The target, a bacterial phosphohistidine phosphatase: MKKLFIVRHTTKQREVPNEYDYDTELTKEGIEKATQMAQKLALENHQIDLIVASPAVRTRHTAEIFAKELEYNKTIMLNEVLYMAFVNELIETITYTYDSVDSMLIVGHNPSLTALAVTLLGFKEKFEEGAIMQIDFNCDSWIDIDKNNAKLISYTIPK

The starting design, a 65-residue minibinder: VSRDRFDRTDNEGLEGLSPIEKIFARFRRRMRFALSRDFTDEEEAELVEVYLEMNEEYDAWKRSQ

Predicted starting complex, target first:
């Protein structure tokens, strides 16, 4: 059994020029929402073996908030495919995760997170800002994940 | 000229590029726009549709190799 937790970053600052998007920060509201959602997840007592985030400031900050609330003490890994890549490249990257990782949390952006959920689950809604999705895969290796062994366990939207 | 939402149809300056170069050039243009802006729920749904179309175009190109 492999478990994937997908998190979309929360509210970002507005009115930032496009050339500075990578450095766009969370708002105060965004930080509060990420903290609330991370605390909700922490109450479920999951053991998160790996956190991977897009290198953008807002996704790194969201991941740091989750790491703190989950008492995750390892390095948060950064991967550019979570910032900008075709969805099949993102899936391929997930398949390369070491099998010693049973539960992985990723932090990214739309539209790629919605497309990931559509591809793996046939999900019919957009991935909301700050939402947490848990997908369990009925397989023993990340290389074998696909739509046929994926199951939506939960999808939790911030209030 | 309207750059209608999300640069979905923007092909300017791509003449002379190979098919795969056009696919990546449009992808980067549209993703830069998508990542940097706030959108309504309807606009986000359209953006996902455009993203999935670009993925299918890339996958089709790969199958033709």
């Amino acid at each position: 059994m492999k478990k994937l937790f997908i998190v979309r970053h929360t509210t970002k600052q507005r009115e930032v020029p496009n050339e500075y998007d990578y450095d766009t920060e969370l708002t105060k509201e965004g930080i509060e929402k990420a903290t609330q959602m991370a605390q909700k997840l922490a109450l479920e007592n999951h053991q998160i073996d790996l956190i991977v985030a897009s290198p953008a400031v807002r996704t790194r900050h969201t991941a740091e908030i989750f790491a703190k609330e989950l008492e995750y003490n390892k390095t948060i890994m950064l991967n550019e495919v979570l910032y900008m890549a075709f969805v099949n490249e993102l899936i391929e990257t997930i398949t390369y995760t070491y099998d010693s990782v049973d539960s992985m949390l990723i932090v990214g952006h739309n539209p790629s997170l919605t497309a990931l959920a559509v591809t793996l689950l046939g999900f019919k809604e957009k991935f909301e800002e700050g939402a947490i999705m848990q997908i369990d895969f009925n397989c023993d290796s990340w290389i074998d994940i696909d739509k046929n062994n994926a199951k939506l366990i939960s999808y939790t939207i911030p209030k | 000229v309207s750059r209608d939402r999300f640069d979905r149809t923007d092909n300017e300056g791509l003449e002379g590029l190979s098919p795969i170069e056009k696919i990546f050039a449009r992808f980067r243009r549209r993703m830069r726009f998508a990542l940097s802006r706030d959108f309504t729920d309807e606009e986000e749904a359209e953006l996902v549709e455009v993203y999935l179309e670009m993925n299918e175009e890339y996958d089709a190109w790969k199958r033709s190799q």

The site centred on two largely nonpolar stretches of the target, Met84 to Val87 and Pro111 to Ala115, with polar and charged residues around them. The binder laid two helices across it. The first brought Phe24, Phe27 and Met31 to the surface, and the second brought Val48, Tyr51, Leu52 and Asn55, while its Asp41 and Glu44 formed salt bridges with target Lys126. All structures and changes in binding described here were computed, and none was checked by experiment.

The first candidate carried Tyr51→His, in the second helix. The tyrosine had hydrogen-bonded to the backbone of target Ala85 and Val87 and lain against Phe86, Val87, Pro111, Ser112 and Ala115. The prediction was a likely improvement, and this became the reference, the design to beat. Histidine kept only the contacts with Pro111, Ser112 and Ala115, but binder Ile23, Ala34 and Val48 gained packing. The smaller ring may have let the helices settle closer, outweighing hydrogen bonds lost here and at binder Leu35 and Ser36.

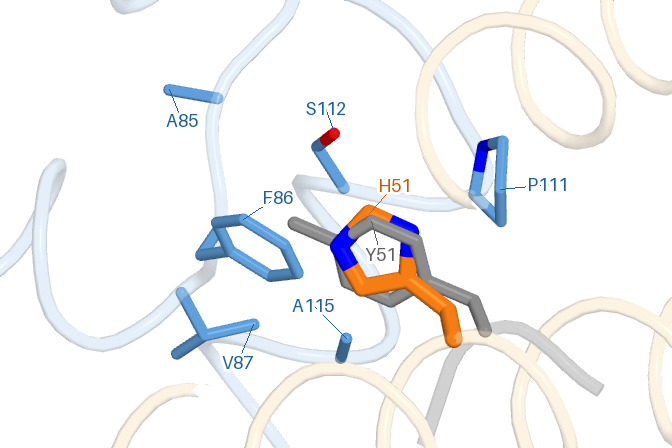
Tyr51→His, with the old side chain in gray, the new one in orange, and target Ala85, Phe86, Val87, Pro111, Ser112 and Ala115 in blue. Throughout, dashed lines are the polar contacts of just the one model drawn; only those that persist from model to model count as bonds in the text.

Asn55→Gln, one turn along, lengthened a residue that touched target Phe86, Val87 and Asn88 and hydrogen-bonded to the latter two. Computationally, this candidate bound far less favorably than the reference. Glutamine kept the bonds to the target backbone but lost the one to the Asn88 side chain, along with the packing on Val87. The extra methylene probably spoiled a close fit.

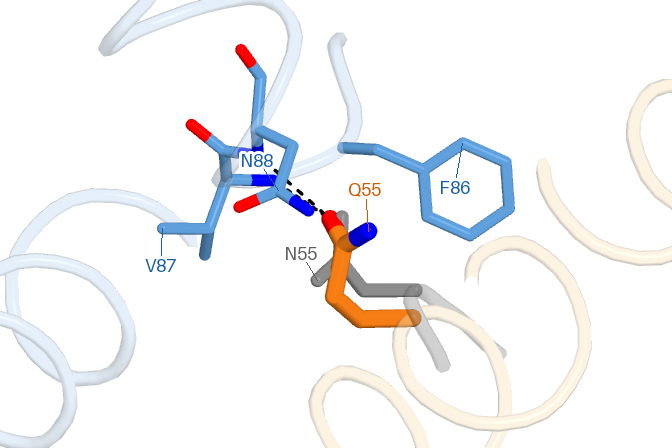
Asn55→Gln beside target Phe86, Val87 and Asn88.

Leu52→Val shortened a second-helix side chain that rested on target Ala115 and Val118. In the prediction it seemed to hurt binding badly. Valine reached Val118 but no longer Ala115, suggesting that leucine's length was needed to span the two.

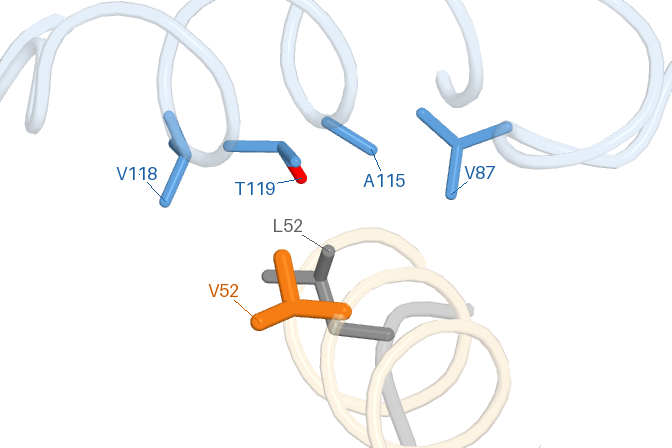
Leu52→Val with target Val87, Ala115, Val118 and Thr119.

Asp59→Met, late in the second helix, replaced a carboxylate hydrogen-bonded to target Asn88. It was predicted to be an improvement and joined His51 in the reference. Methionine lay against Asn88, and no other contacts changed. An exposed hydrogen bond often earns little in competition with water, so nonpolar packing may have been worth more.

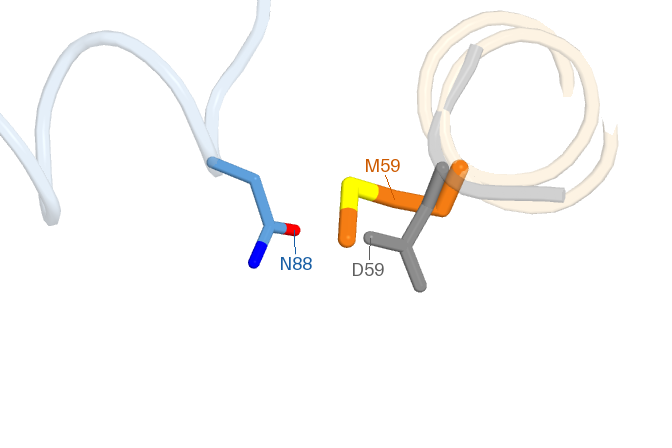
Asp59→Met next to target Asn88.

Phe27→Leu removed a first-helix ring that covered target Met84, Ala85 and Phe86. The computed binding was comparable to that of the reference, which kept its phenylalanine. Leucine touched the same residues, so an aromatic ring was apparently dispensable.

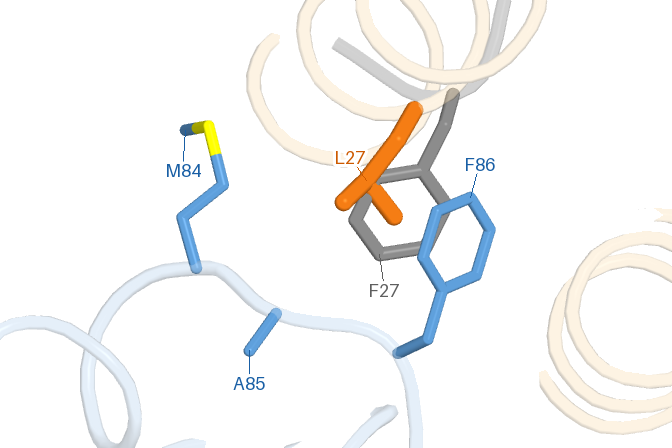
Phe27→Leu against target Met84, Ala85 and Phe86.

Phe27→Tyr instead added a hydroxyl to the ring on that patch. This appeared to hurt modelled binding greatly. Tyrosine held on to target Phe86 alone, probably because a snug nonpolar spot that accepted phenylalanine or leucine could not accommodate a polar tip.

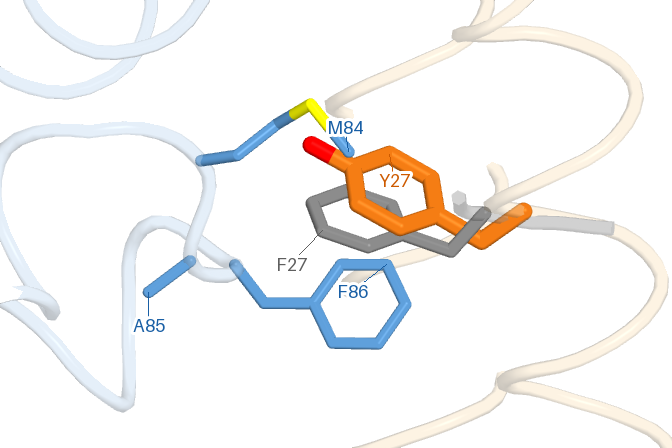
Phe27→Tyr against target Met84, Ala85 and Phe86.

His51→Met exchanged the ring lying on target Pro111, Ser112 and Ala115 for a flexible chain. The calculation marked it as a likely setback. Methionine added contacts with Phe86 and Val87, but the binder shifted and its Ile23, Phe27 and Met31 lost some packing. Tyrosine had also reached those two target residues, so a longer side chain here may have interfered with seating the first helix.

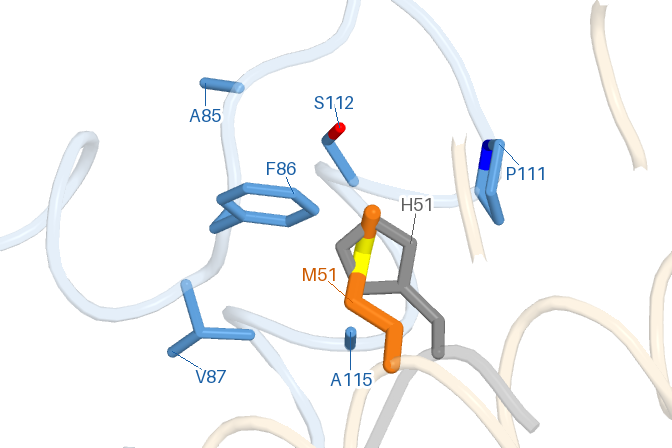
His51→Met among target Phe86, Val87, Pro111, Ser112 and Ala115.

Ser36→Gly removed a side chain at the end of the first helix that now only grazed target Asn18. Predicted binding fell far below the reference, and the binder could not be placed reliably. So faint a contact did not explain this, though glycine may have loosened the end of the helix.

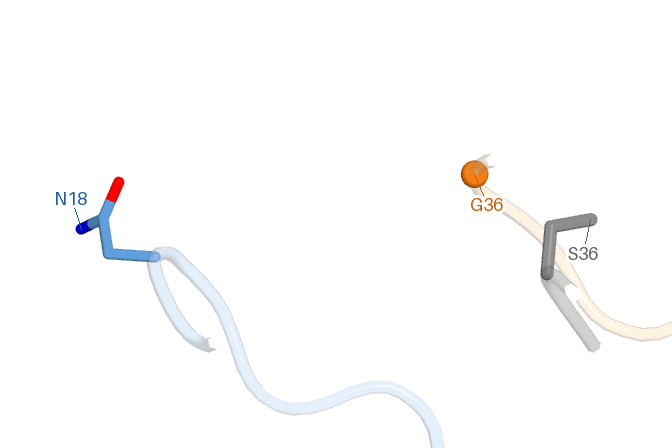
Ser36→Gly near target Asn18.

Next door, Leu35→Asn put a polar group where leucine had leaned on target Tyr83 and His109. It seemed not to matter for predicted binding and was not kept. Asparagine touched target Asp21 and made a backbone hydrogen bond to Lys12, plausibly an even trade at this polar edge.

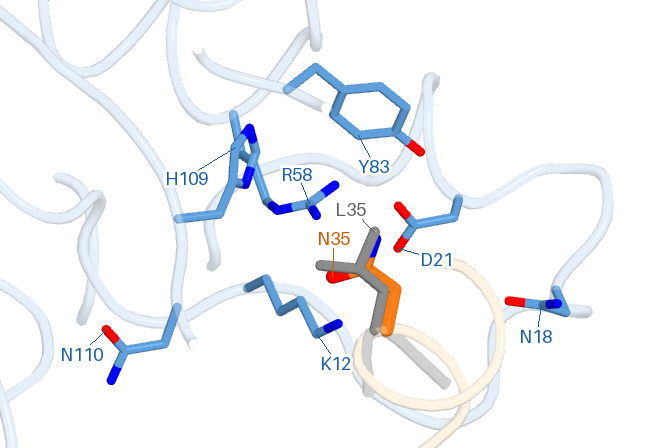
Leu35→Asn with target residues including Lys12, Asp21, Tyr83 and His109.

Leu47→Phe enlarged a second-helix residue that just brushed target Pro111. The prediction pointed to a setback. The ring did settle on Pro111, and binder Lys62 gained a salt bridge to target Glu92, so the contacts left the outcome unexplained.

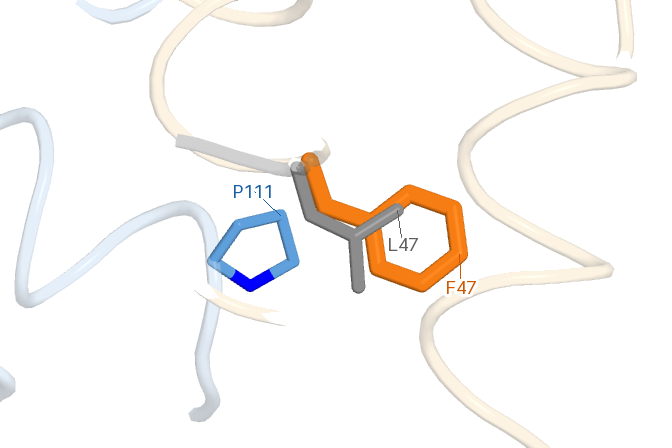
Leu47→Phe beside target Pro111.

Phe24→Lys placed a charge in the first helix where a ring had met target Phe86. In the computation, this binder compared very unfavorably with the reference. Lysine still touched Phe86, but binder Asn55 lost its hydrogen bond to the backbone of target Val87. A thin, charged chain was presumably a poor substitute for ring-to-ring packing.

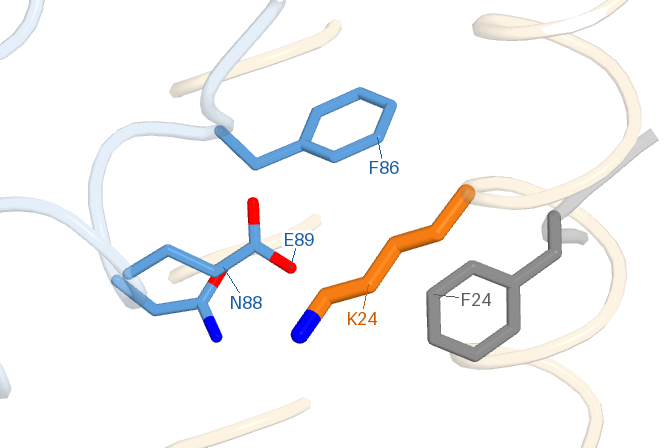
Phe24→Lys with target Phe86, Asn88 and Glu89.

Met54→Arg changed a second-helix residue in only glancing contact with target Phe86. It looked very damaging to predicted binding. Arginine pressed against Phe86, the binder moved, and its Ile23, Phe27 and Met31 each lost packing. The bulky charged group may have crowded the first helix out of position.

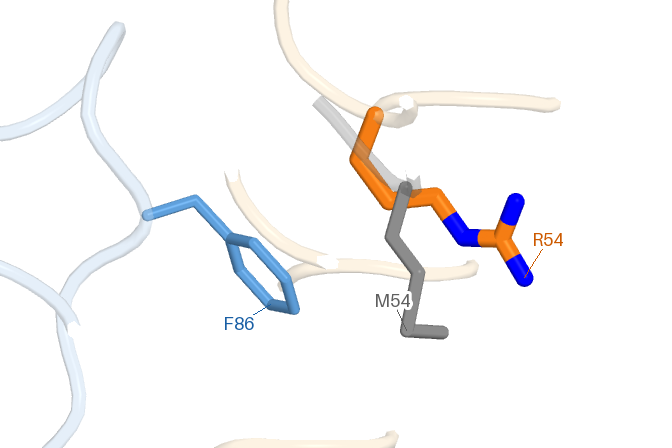
Met54→Arg beside target Phe86.

Leu52→Tyr put a large ring in place of the leucine spanning target Ala115 and Val118. This was predicted to be a severe setback, and no dependable arrangement of the complex emerged. Taken with the valine result, it suggested a space that valine underfilled and tyrosine overfilled.

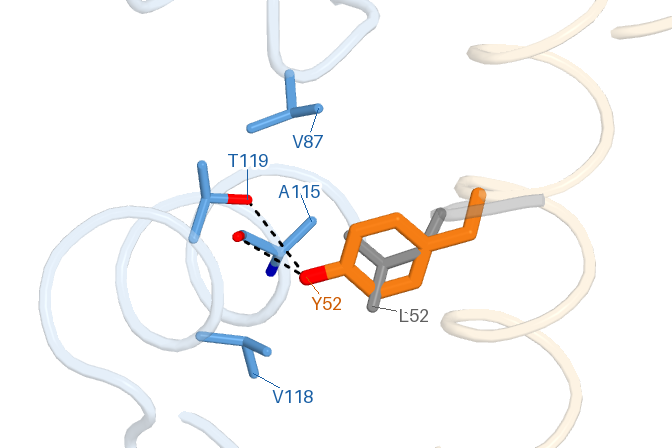
Leu52→Tyr with target Val87, Ala115, Val118 and Thr119.

Ser36→Gln lengthened the residue that skimmed target Asn18. The candidate was computed to bind much more poorly than the reference. Glutamine hardly reached target Asp21, and the binder shifted, pulling its Phe27 off target Met84 and Ala85. Since glycine had also fared badly, serine's role may have been to shape the end of the helix.

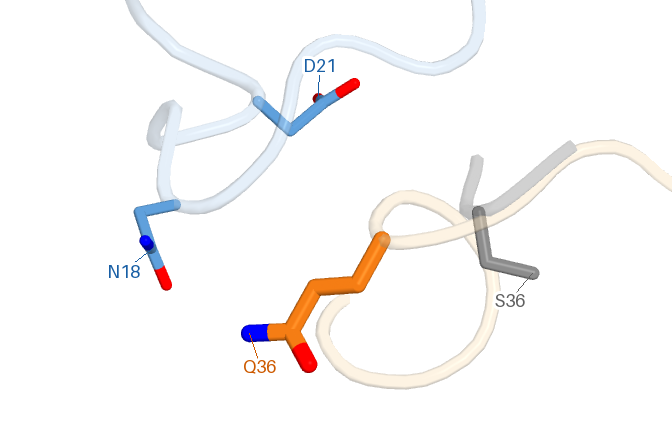
Ser36→Gln near target Asn18 and Asp21.

Arg30→Phe altered a first-helix position that had no consistent contact with the target. It seemed to help binding in the prediction and was carried into the reference with His51 and Met59. The new ring lay on target Pro111, binder Leu47 closed onto the same proline, and binder His51 reached target Phe86. Aromatic rings stack well on proline, and this one probably extended the nonpolar core of the interface.

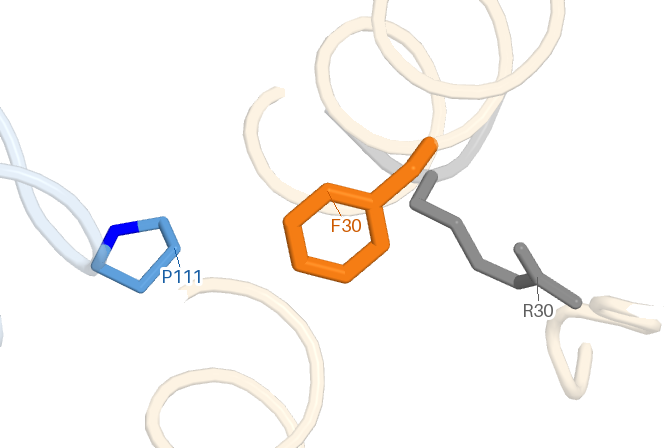
Arg30→Phe next to target Pro111.

Asn55→Lys replaced the amide that sat against target Phe86 and hydrogen-bonded to Val87 and Asn88. By the calculation it was likely a major setback. Lysine touched Val87 and Asn88 but made none of those hydrogen bonds. As with glutamine, a longer side chain apparently could not reproduce asparagine's fit.

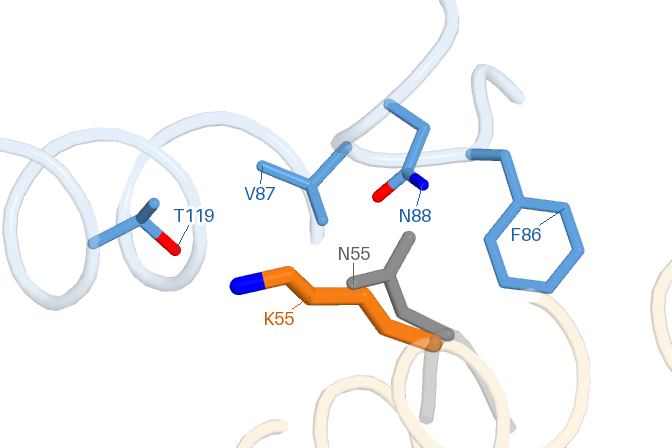
Asn55→Lys with target Phe86, Val87, Asn88 and Thr119.

Leu47→Met changed the leucine that now rested on target Pro111. Computationally, the candidate bound about as well as the reference, and leucine stayed. Methionine made the same contact, suggesting that either aliphatic chain could serve where the stiffer phenylalanine had done worse.

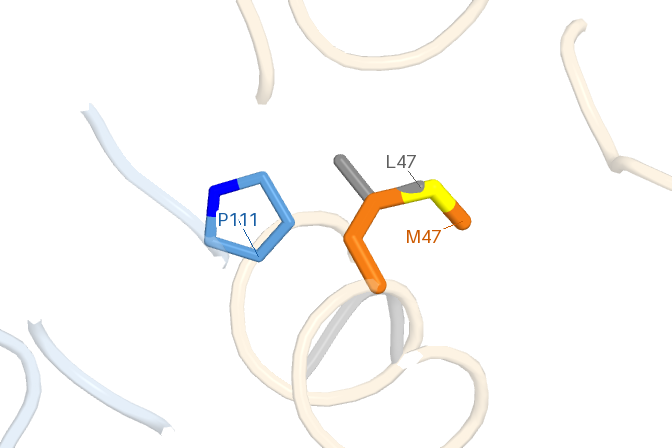
Leu47→Met beside target Pro111.

The best design overall carried Tyr51→His, Asp59→Met and Arg30→Phe, had a confidently modelled interface, and was predicted to bind far better than the start: VSRDRFDRTDNEGLEGLSPIEKIFARFRRFMRFALSRDFTDEEEAELVEVHLEMNEEYMAWKRSQ

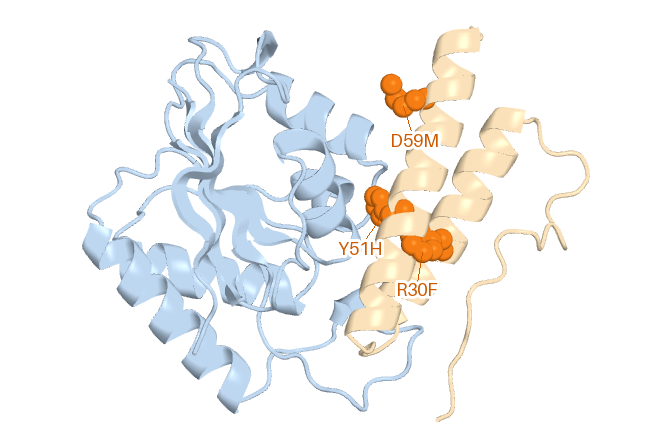
The whole final complex, with the target in pale blue, the binder in pale orange and the side chains that differ from the start as orange spheres.

For this target, the predictions favored nonpolar cover over two features, the Met84 to Phe86 stretch and Pro111. On the binder, that meant phenylalanine at 24 and phenylalanine or leucine at 27 for the former, and phenylalanine at 30 with leucine or methionine at 47 for the latter. Along the second helix they favored closely matched sizes: a compact histidine at 51, leucine at 52 to span target Ala115 and Val118, and asparagine at 55 to hydrogen-bond with target Val87 and Asn88. Methionine was preferred to aspartate at 59. At the edge, position 35 accepted leucine or asparagine, while 36 did best as serine. The salt bridges from binder Asp41 and Glu44 to target Lys126 were present in the best design, but neither residue was varied.

The predictions disfavored positive charge near target Phe86, at binder positions 24, 54 and 55, as well as a hydroxyl on the ring at 27 and aromatic bulk at 47 or 52. They also argued against shortening Leu52, lengthening His51 or Asn55, or assuming that a residue with as little contact as Ser36 was free to change.